# Nanobody variants against a bacterial asparaginase

The target is a bacterial asparaginase, possibly a single domain of it.

Target sequence: MINASNKTKLVVCLSGGTIVKGSLNIRKYNRLSDYLNSQEADHFLTIYDAAMTGSKDKVVIINRNHIVWATPEK

Starting nanobody, numbered sequentially along the chain: QVQLVESGGGLVQAGGSLRLSCAASGFTDEENYMWWYRQAPGKEREWVAAINNVGGDTWYADSVKGRFTISRDNAKNTVYLQMNSLKPEDTAVYYCNVQILRPSGIFERYWGQGTQVTVSA

Here is the predicted structure of the unmutated complex.
Amino acid sequence: MINASNKTKLVVCLSGGTIVKGSLNIRKYNRLSDYLNSQEADHFLTIYDAAMTGSKDKVVIINRNHIVWATPEK
Amino acid sequence: QVQLVESGGGLVQAGGSLRLSCAASGFTDEENYMWWYRQAPGKEREWVAAINNVGGDTWYADSVKGRFTISRDNAKNTVYLQMNSLKPEDTAVYYCNVQILRPSGIFERYWGQGTQVTVSA
């Protein structure tokens, strides 16, 4: 079931309050939090199929330092 | 047409409590995220608390965690901010905000007019 690269749907809030909803590759991890706290997590995250204010179906690259909160979506 | 109307602001002494309300209209059951922000004179607007209508998740800024509680009454389409143990540094205009995920797949964002909260020493 789980392979070498997992994707998860998530919602993130950026420091300016913008909500981004999309998919993130969390590599071998099963939980978003495990990936984000790992040494392997990129400084810039690539959110696929992203929706945000005024746009959808984008690839959005986010600086991790500007994430206020993130929540996985089922 | 989306409208947000804040109320419940006022003058209160340090240690006191206030309950803010944000009455929302112009949208139905779309996935949305409602927020309280605040802005003190000469400072940047900052987020305070958030709540969604999917699962009822809540989030708080570190500066208010444990003192403020956000809640939602879906029947009234109204969001509340219960503010306890108020401090002078909580003095600000408090704004309600909503970000709605429309059927088109695009988020729309709307702001209220704000309500003044003043906490005296």

All structures and binding effects described here are computed, not measured.

## D29N+S104T

The interaction made by the D29N+S104T mutant is predicted to lose strength against the reference, initially the starting nanobody. In the reference, D29 in CDR1 has no steady contact with the target, while S104 in CDR3 makes a backbone hydrogen bond to target K56. The mutant cannot be placed reliably on the target, so its contacts are unknown, and this comparison does not separate the two changes.

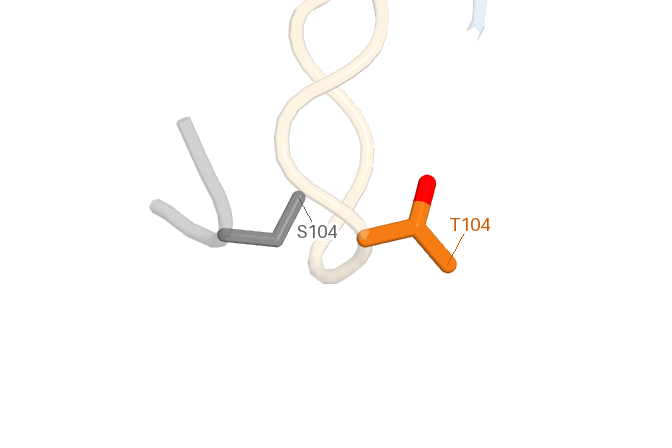
S104T overlaid on the reference pose, with the old side chain gray and the new one orange; target residues, blue in the close-ups, are too distant to appear here. Each close-up shows one of several predicted models, with close polar atoms joined by dashes; the description keeps to bonds found in a majority of the models.

## F107Y

The binder is altered by F107Y, and its modelled grip on the target loosens. F107 in CDR3 rests against target I19, K21, A51 and M52, and its backbone hydrogen-bonds to the backbones of target M52 and G54. Tyrosine adds only a hydroxyl, yet the binding pose becomes uncertain. This largely nonpolar site may lack the room or a polar partner for that group.

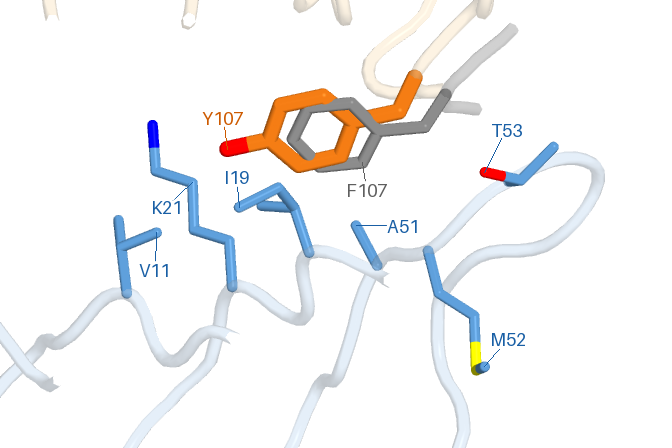
F107Y beside target V11, I19, K21, A51, M52 and T53.

## W35F

Modelling suggests that, with W35F, the binder gains a great deal of affinity. W35 in CDR1 touches target C13, G17, I19 and W69, and phenylalanine keeps all of these but G17. The smaller ring, which lacks the indole NH, perhaps fits this hydrophobic patch with less crowding, although the contacts alone do not explain so large a gain. This mutant becomes the reference.

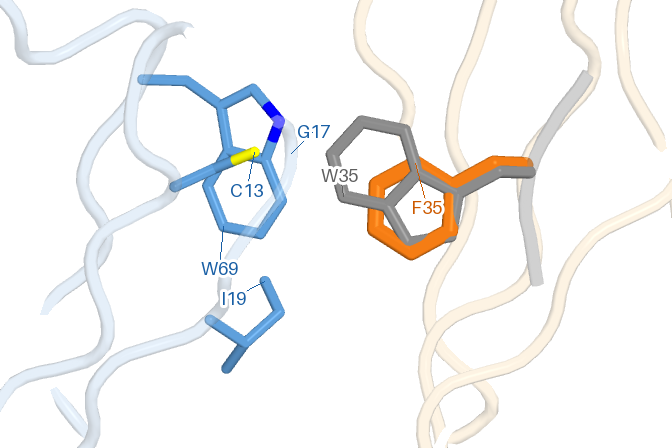
W35F among target C13, G17, I19 and W69.

## W59I+R109I

Against the reference, the W59I+R109I mutant loses heavily on predicted affinity. W59 in CDR2 spans target W69 and T71, whereas isoleucine reaches only W69. R109 in CDR3 lies against target G17, and its replacement merely grazes G17 and T53. Both changes shorten a side chain and thin out the packing, so either could account for the loss.

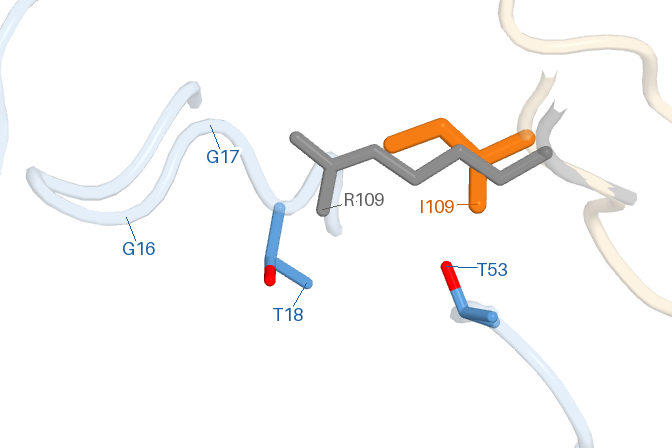
R109I near target G16, G17, T18 and T53.

## G55A+F107H

In simulations of the complex, the G55A+F107H mutant binds far less favorably than the reference. Binder G55 in CDR2 only brushes target K74 before the change, and no dependable pose emerges afterward. Histidine puts a smaller, polar ring where F107 meets target I19, A51 and M52, a plausible cost. Alanine could also restrict the CDR2 backbone, and the two effects are not separated.

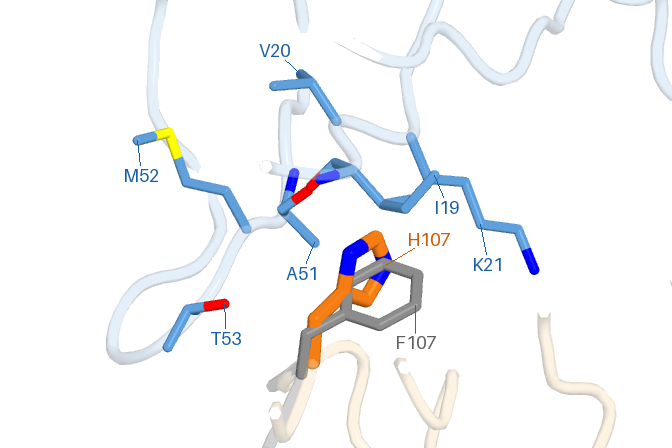
F107H next to target I19, K21, A51, M52 and T53.

## F107T

The interaction made by the F107T mutant is predicted to be much weaker than that of the reference. The model no longer settles on a binding arrangement. Threonine is short, branched and partly polar, and probably cannot cover the surface that phenylalanine occupies between target I19, K21, A51 and M52.

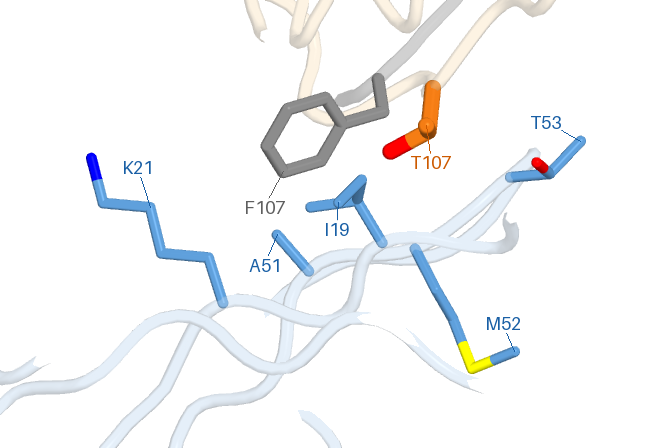
F107T with target I19, K21, A51, M52 and T53.

## F107L

F107L alters the same binder position, and the computed grip loosens sharply. Leucine preserves the hydrophobic character of the side chain, but this mutant also has no trustworthy pose. Hydrophobicity alone therefore seems insufficient beside target I19 and M52, where the size and flat shape of the phenyl ring are likely to matter.

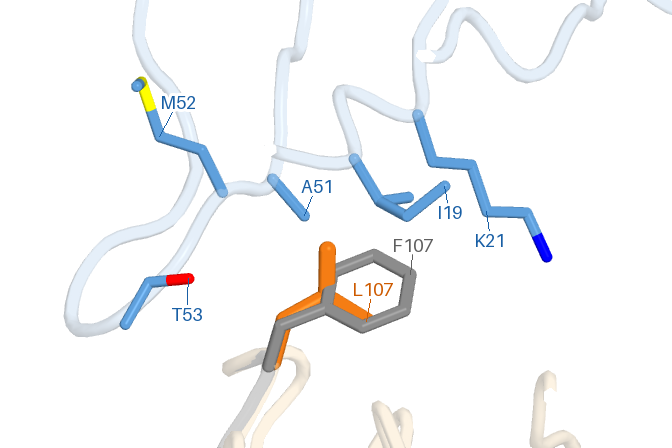
F107L facing target I19, K21, A51, M52 and T53.

## S104T

Modelling suggests that the binder gains affinity with S104T alone. Threonine keeps the backbone hydrogen bond that serine makes to target K56 and adds no contact. Its branched side chain might steady CDR3, but the contacts do not show a cause. The result casts suspicion on D29N in the earlier pair, though that pair was tested with W35 still in place. T104 joins F35 in the reference.

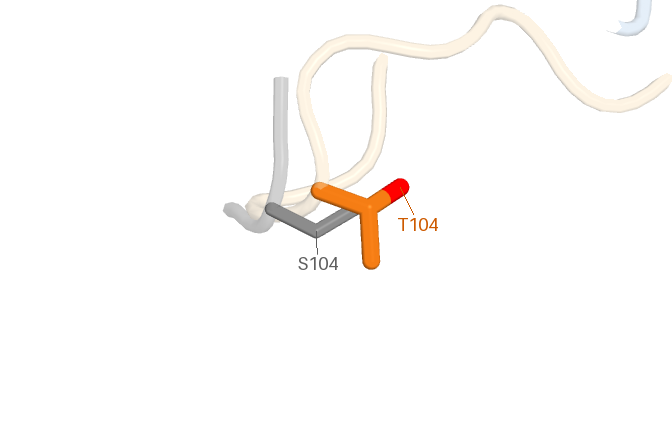
S104T, with no target residue near enough to be drawn.

## W59Y

Against the reference, the W59Y mutant loses by a wide margin on predicted affinity. Tyrosine still meets target W69 but, like isoleucine, misses T71. Elsewhere, binder E31 loses its packing against target K21, and binder F35 its contact with W69. Binder Q99 trades a hydrogen bond to target T53 for one to the I19 backbone. The broad indole appears to be needed to span W69 and T71, and may help seat the rest of the interface.

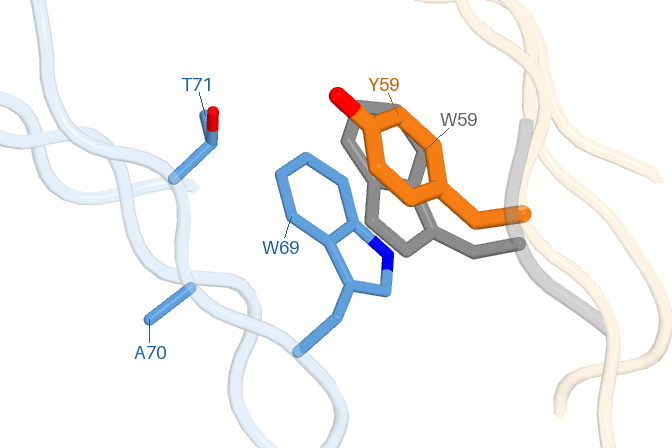
W59Y alongside target W69, A70 and T71.

## F107I

In simulations, the F107I mutant binds much less favorably than the reference. Isoleucine retains the contacts with target I19, A51, M52 and T53 and the backbone hydrogen bond to G54. It loses the contact with K21 and the backbone bond to M52.

Binder E31 also stops packing against target K21, while binder Q99 leaves target T53 and hydrogen-bonds to the I19 backbone. The phenyl ring thus seems both to fill its site and to hold the CDR3 backbone in register with the target.

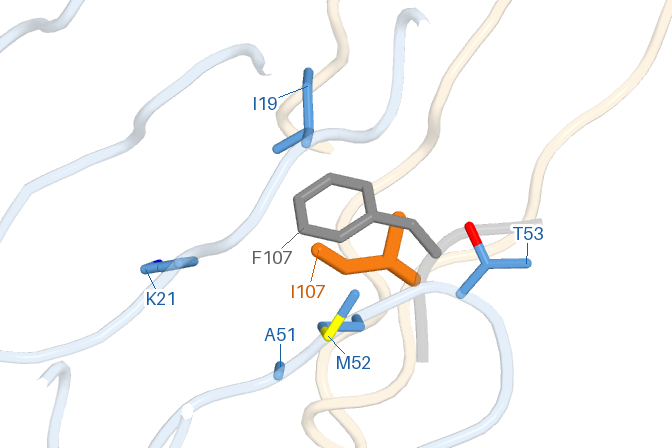
F107I amid target I19, K21, A51, M52 and T53.

## Y33F+D57N

The interaction made by the Y33F+D57N mutant gains predicted strength over the reference. In CDR1, F33 touches the same target residues as Y33, namely V11, I19 and W69. In CDR2, N57 makes only glancing contact with target T71, as the aspartate did. Dropping a hydroxyl may suit the nonpolar patch, and dropping a negative charge may help at the rim. Neither change is tested alone, so the credit belongs to the pair, and both enter the reference.

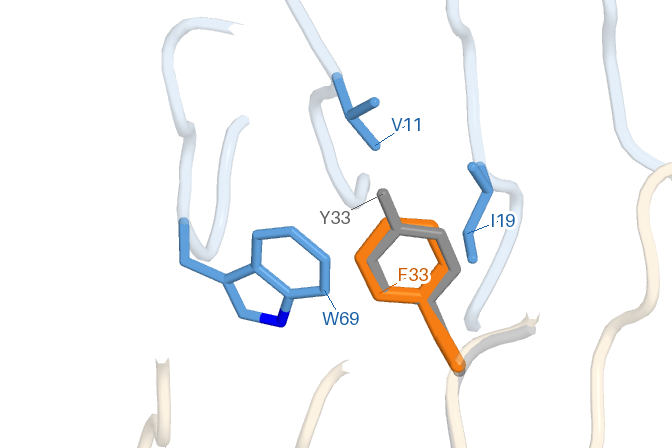
Y33F against target V11, I19 and W69.

## E31W

With E31W, the binder's modelled grip becomes much looser. E31 in CDR1 lies against target K21 and forms a salt bridge with it, despite being near the like-charged target E73. Tryptophan touches target V11, K21 and E73 but cannot pair with the lysine's charge. Binder L101 gains contact with K21, and binder Q99 loses packing against target T53. The salt bridge appears to be worth more than the added surface and the relief of repulsion together.

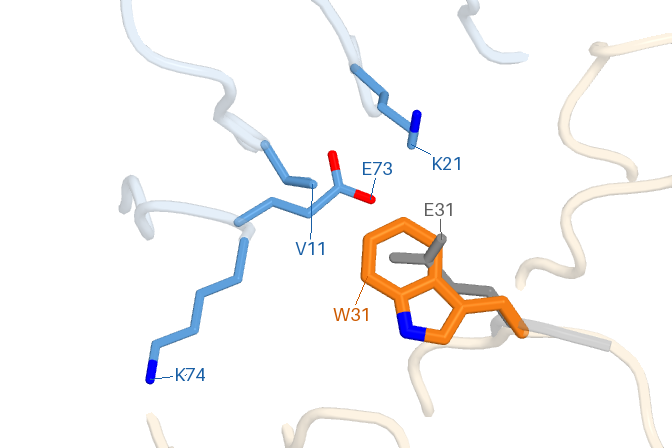
E31W near target V11, K21, E73 and K74.

## L101F+G105N

Modelling suggests that, with L101F+G105N, the binder loses much of its affinity. Both positions lie in CDR3, where L101 skims target K21 and A51, and G105 skims target A51, M52, S55 and K56. The mutant's placement is unresolved. Larger side chains could crowd the target, or losing glycine could distort the turn leading to F107, but neither change can be singled out.

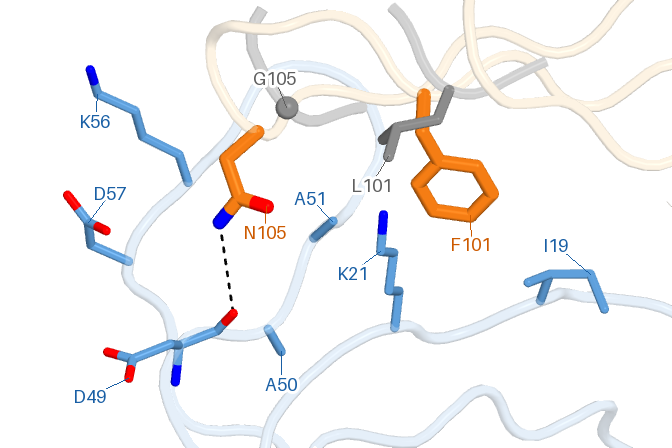
L101F+G105N with target residues including I19, K21, D49, A51 and K56.

## I106V

Against the reference, the I106V mutant roughly ties on predicted affinity. Valine in this CDR3 position lies along target G54, S55 and K56 just as isoleucine does, although binder E31 loses its packing against target K21. The extra carbon of isoleucine seems to contribute little. With no clear gain, the reference keeps I106.

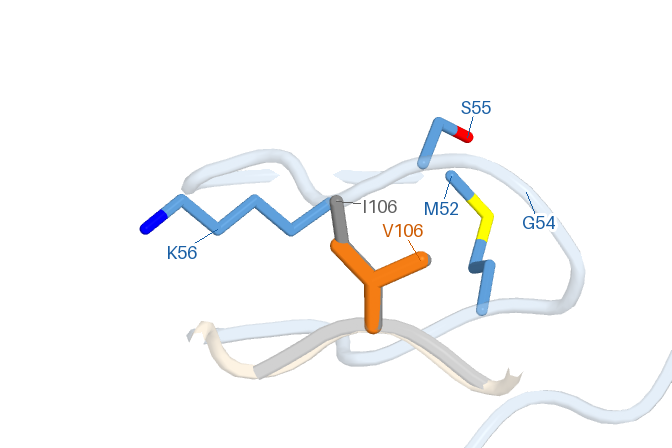
I106V beside target M52, G54, S55 and K56.

## W59M+F107D

In simulations, the W59M+F107D mutant binds far less favorably than the reference, and its position on the target is uncertain. Methionine replaces the indole that covers target W69 and T71 with a narrow, flexible chain. Aspartate brings a charge to the mostly nonpolar site around target I19, A51 and M52. Both changes plausibly hurt, in line with the other substitutions at these positions, but their shares are unknown.

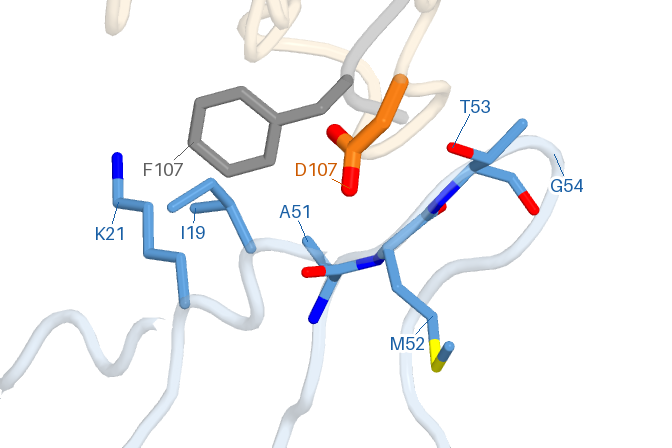
F107D among target I19, K21, A51, M52, T53 and G54.

## N57Y

The interaction made by the N57Y mutant is predicted to lose strength against the reference. Tyrosine at binder position 57 has only the same marginal contact with target T71 as asparagine. The ring adds bulk without finding a surface to rest on, and the contacts offer no further explanation for the loss. N57 stays.

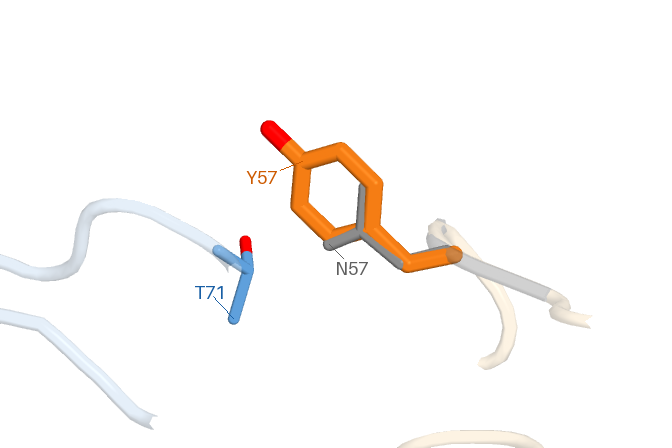
N57Y near target T71.

## Final design

The best design carries Y33F+W35F+D57N+S104T. It is predicted to bind far better than the starting nanobody, and its interface is modelled with confidence.

Final sequence: QVQLVESGGGLVQAGGSLRLSCAASGFTDEENFMFWYRQAPGKEREWVAAINNVGGNTWYADSVKGRFTISRDNAKNTVYLQMNSLKPEDTAVYYCNVQILRPTGIFERYWGQGTQVTVSA

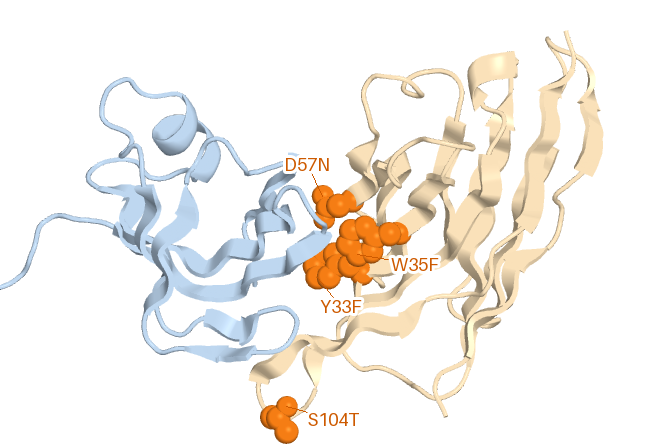
The whole final complex, with the target pale blue, the binder pale orange and the side chains that differ from the start as orange spheres.

## What this target wants

The predictions favor aromatic side chains over the hydrophobic strand face formed by target V11, C13, I19, V68 and W69. Binder F33, F35, W47 and W59 cover it, with A50 also touching W69. Ring size matters by position: phenylalanine does much better than tryptophan at binder 35, while tryptophan, which reaches target T71, does much better than tyrosine at 59.

In CDR3, the predictions favor phenylalanine at 107, set against target I19, K21, A51 and M52, with its backbone bonded to M52 and G54. Every design that replaces it fares worse, whether with an aromatic, aliphatic, polar or charged residue. Binder 106 accepts isoleucine or valine, and threonine is preferred to serine at 104.

Around this core, the modelled interface relies on a negative charge at binder 31 to pair with target K21. Binder Q99 and R109 hydrogen-bond to the target G17 backbone, and Q99 also to T53, though neither is varied alone. The computed results argue against replacing F107 or W59, trading the E31 salt bridge for bulk, placing tyrosine at binder 57, or enlarging L101 and G105 together.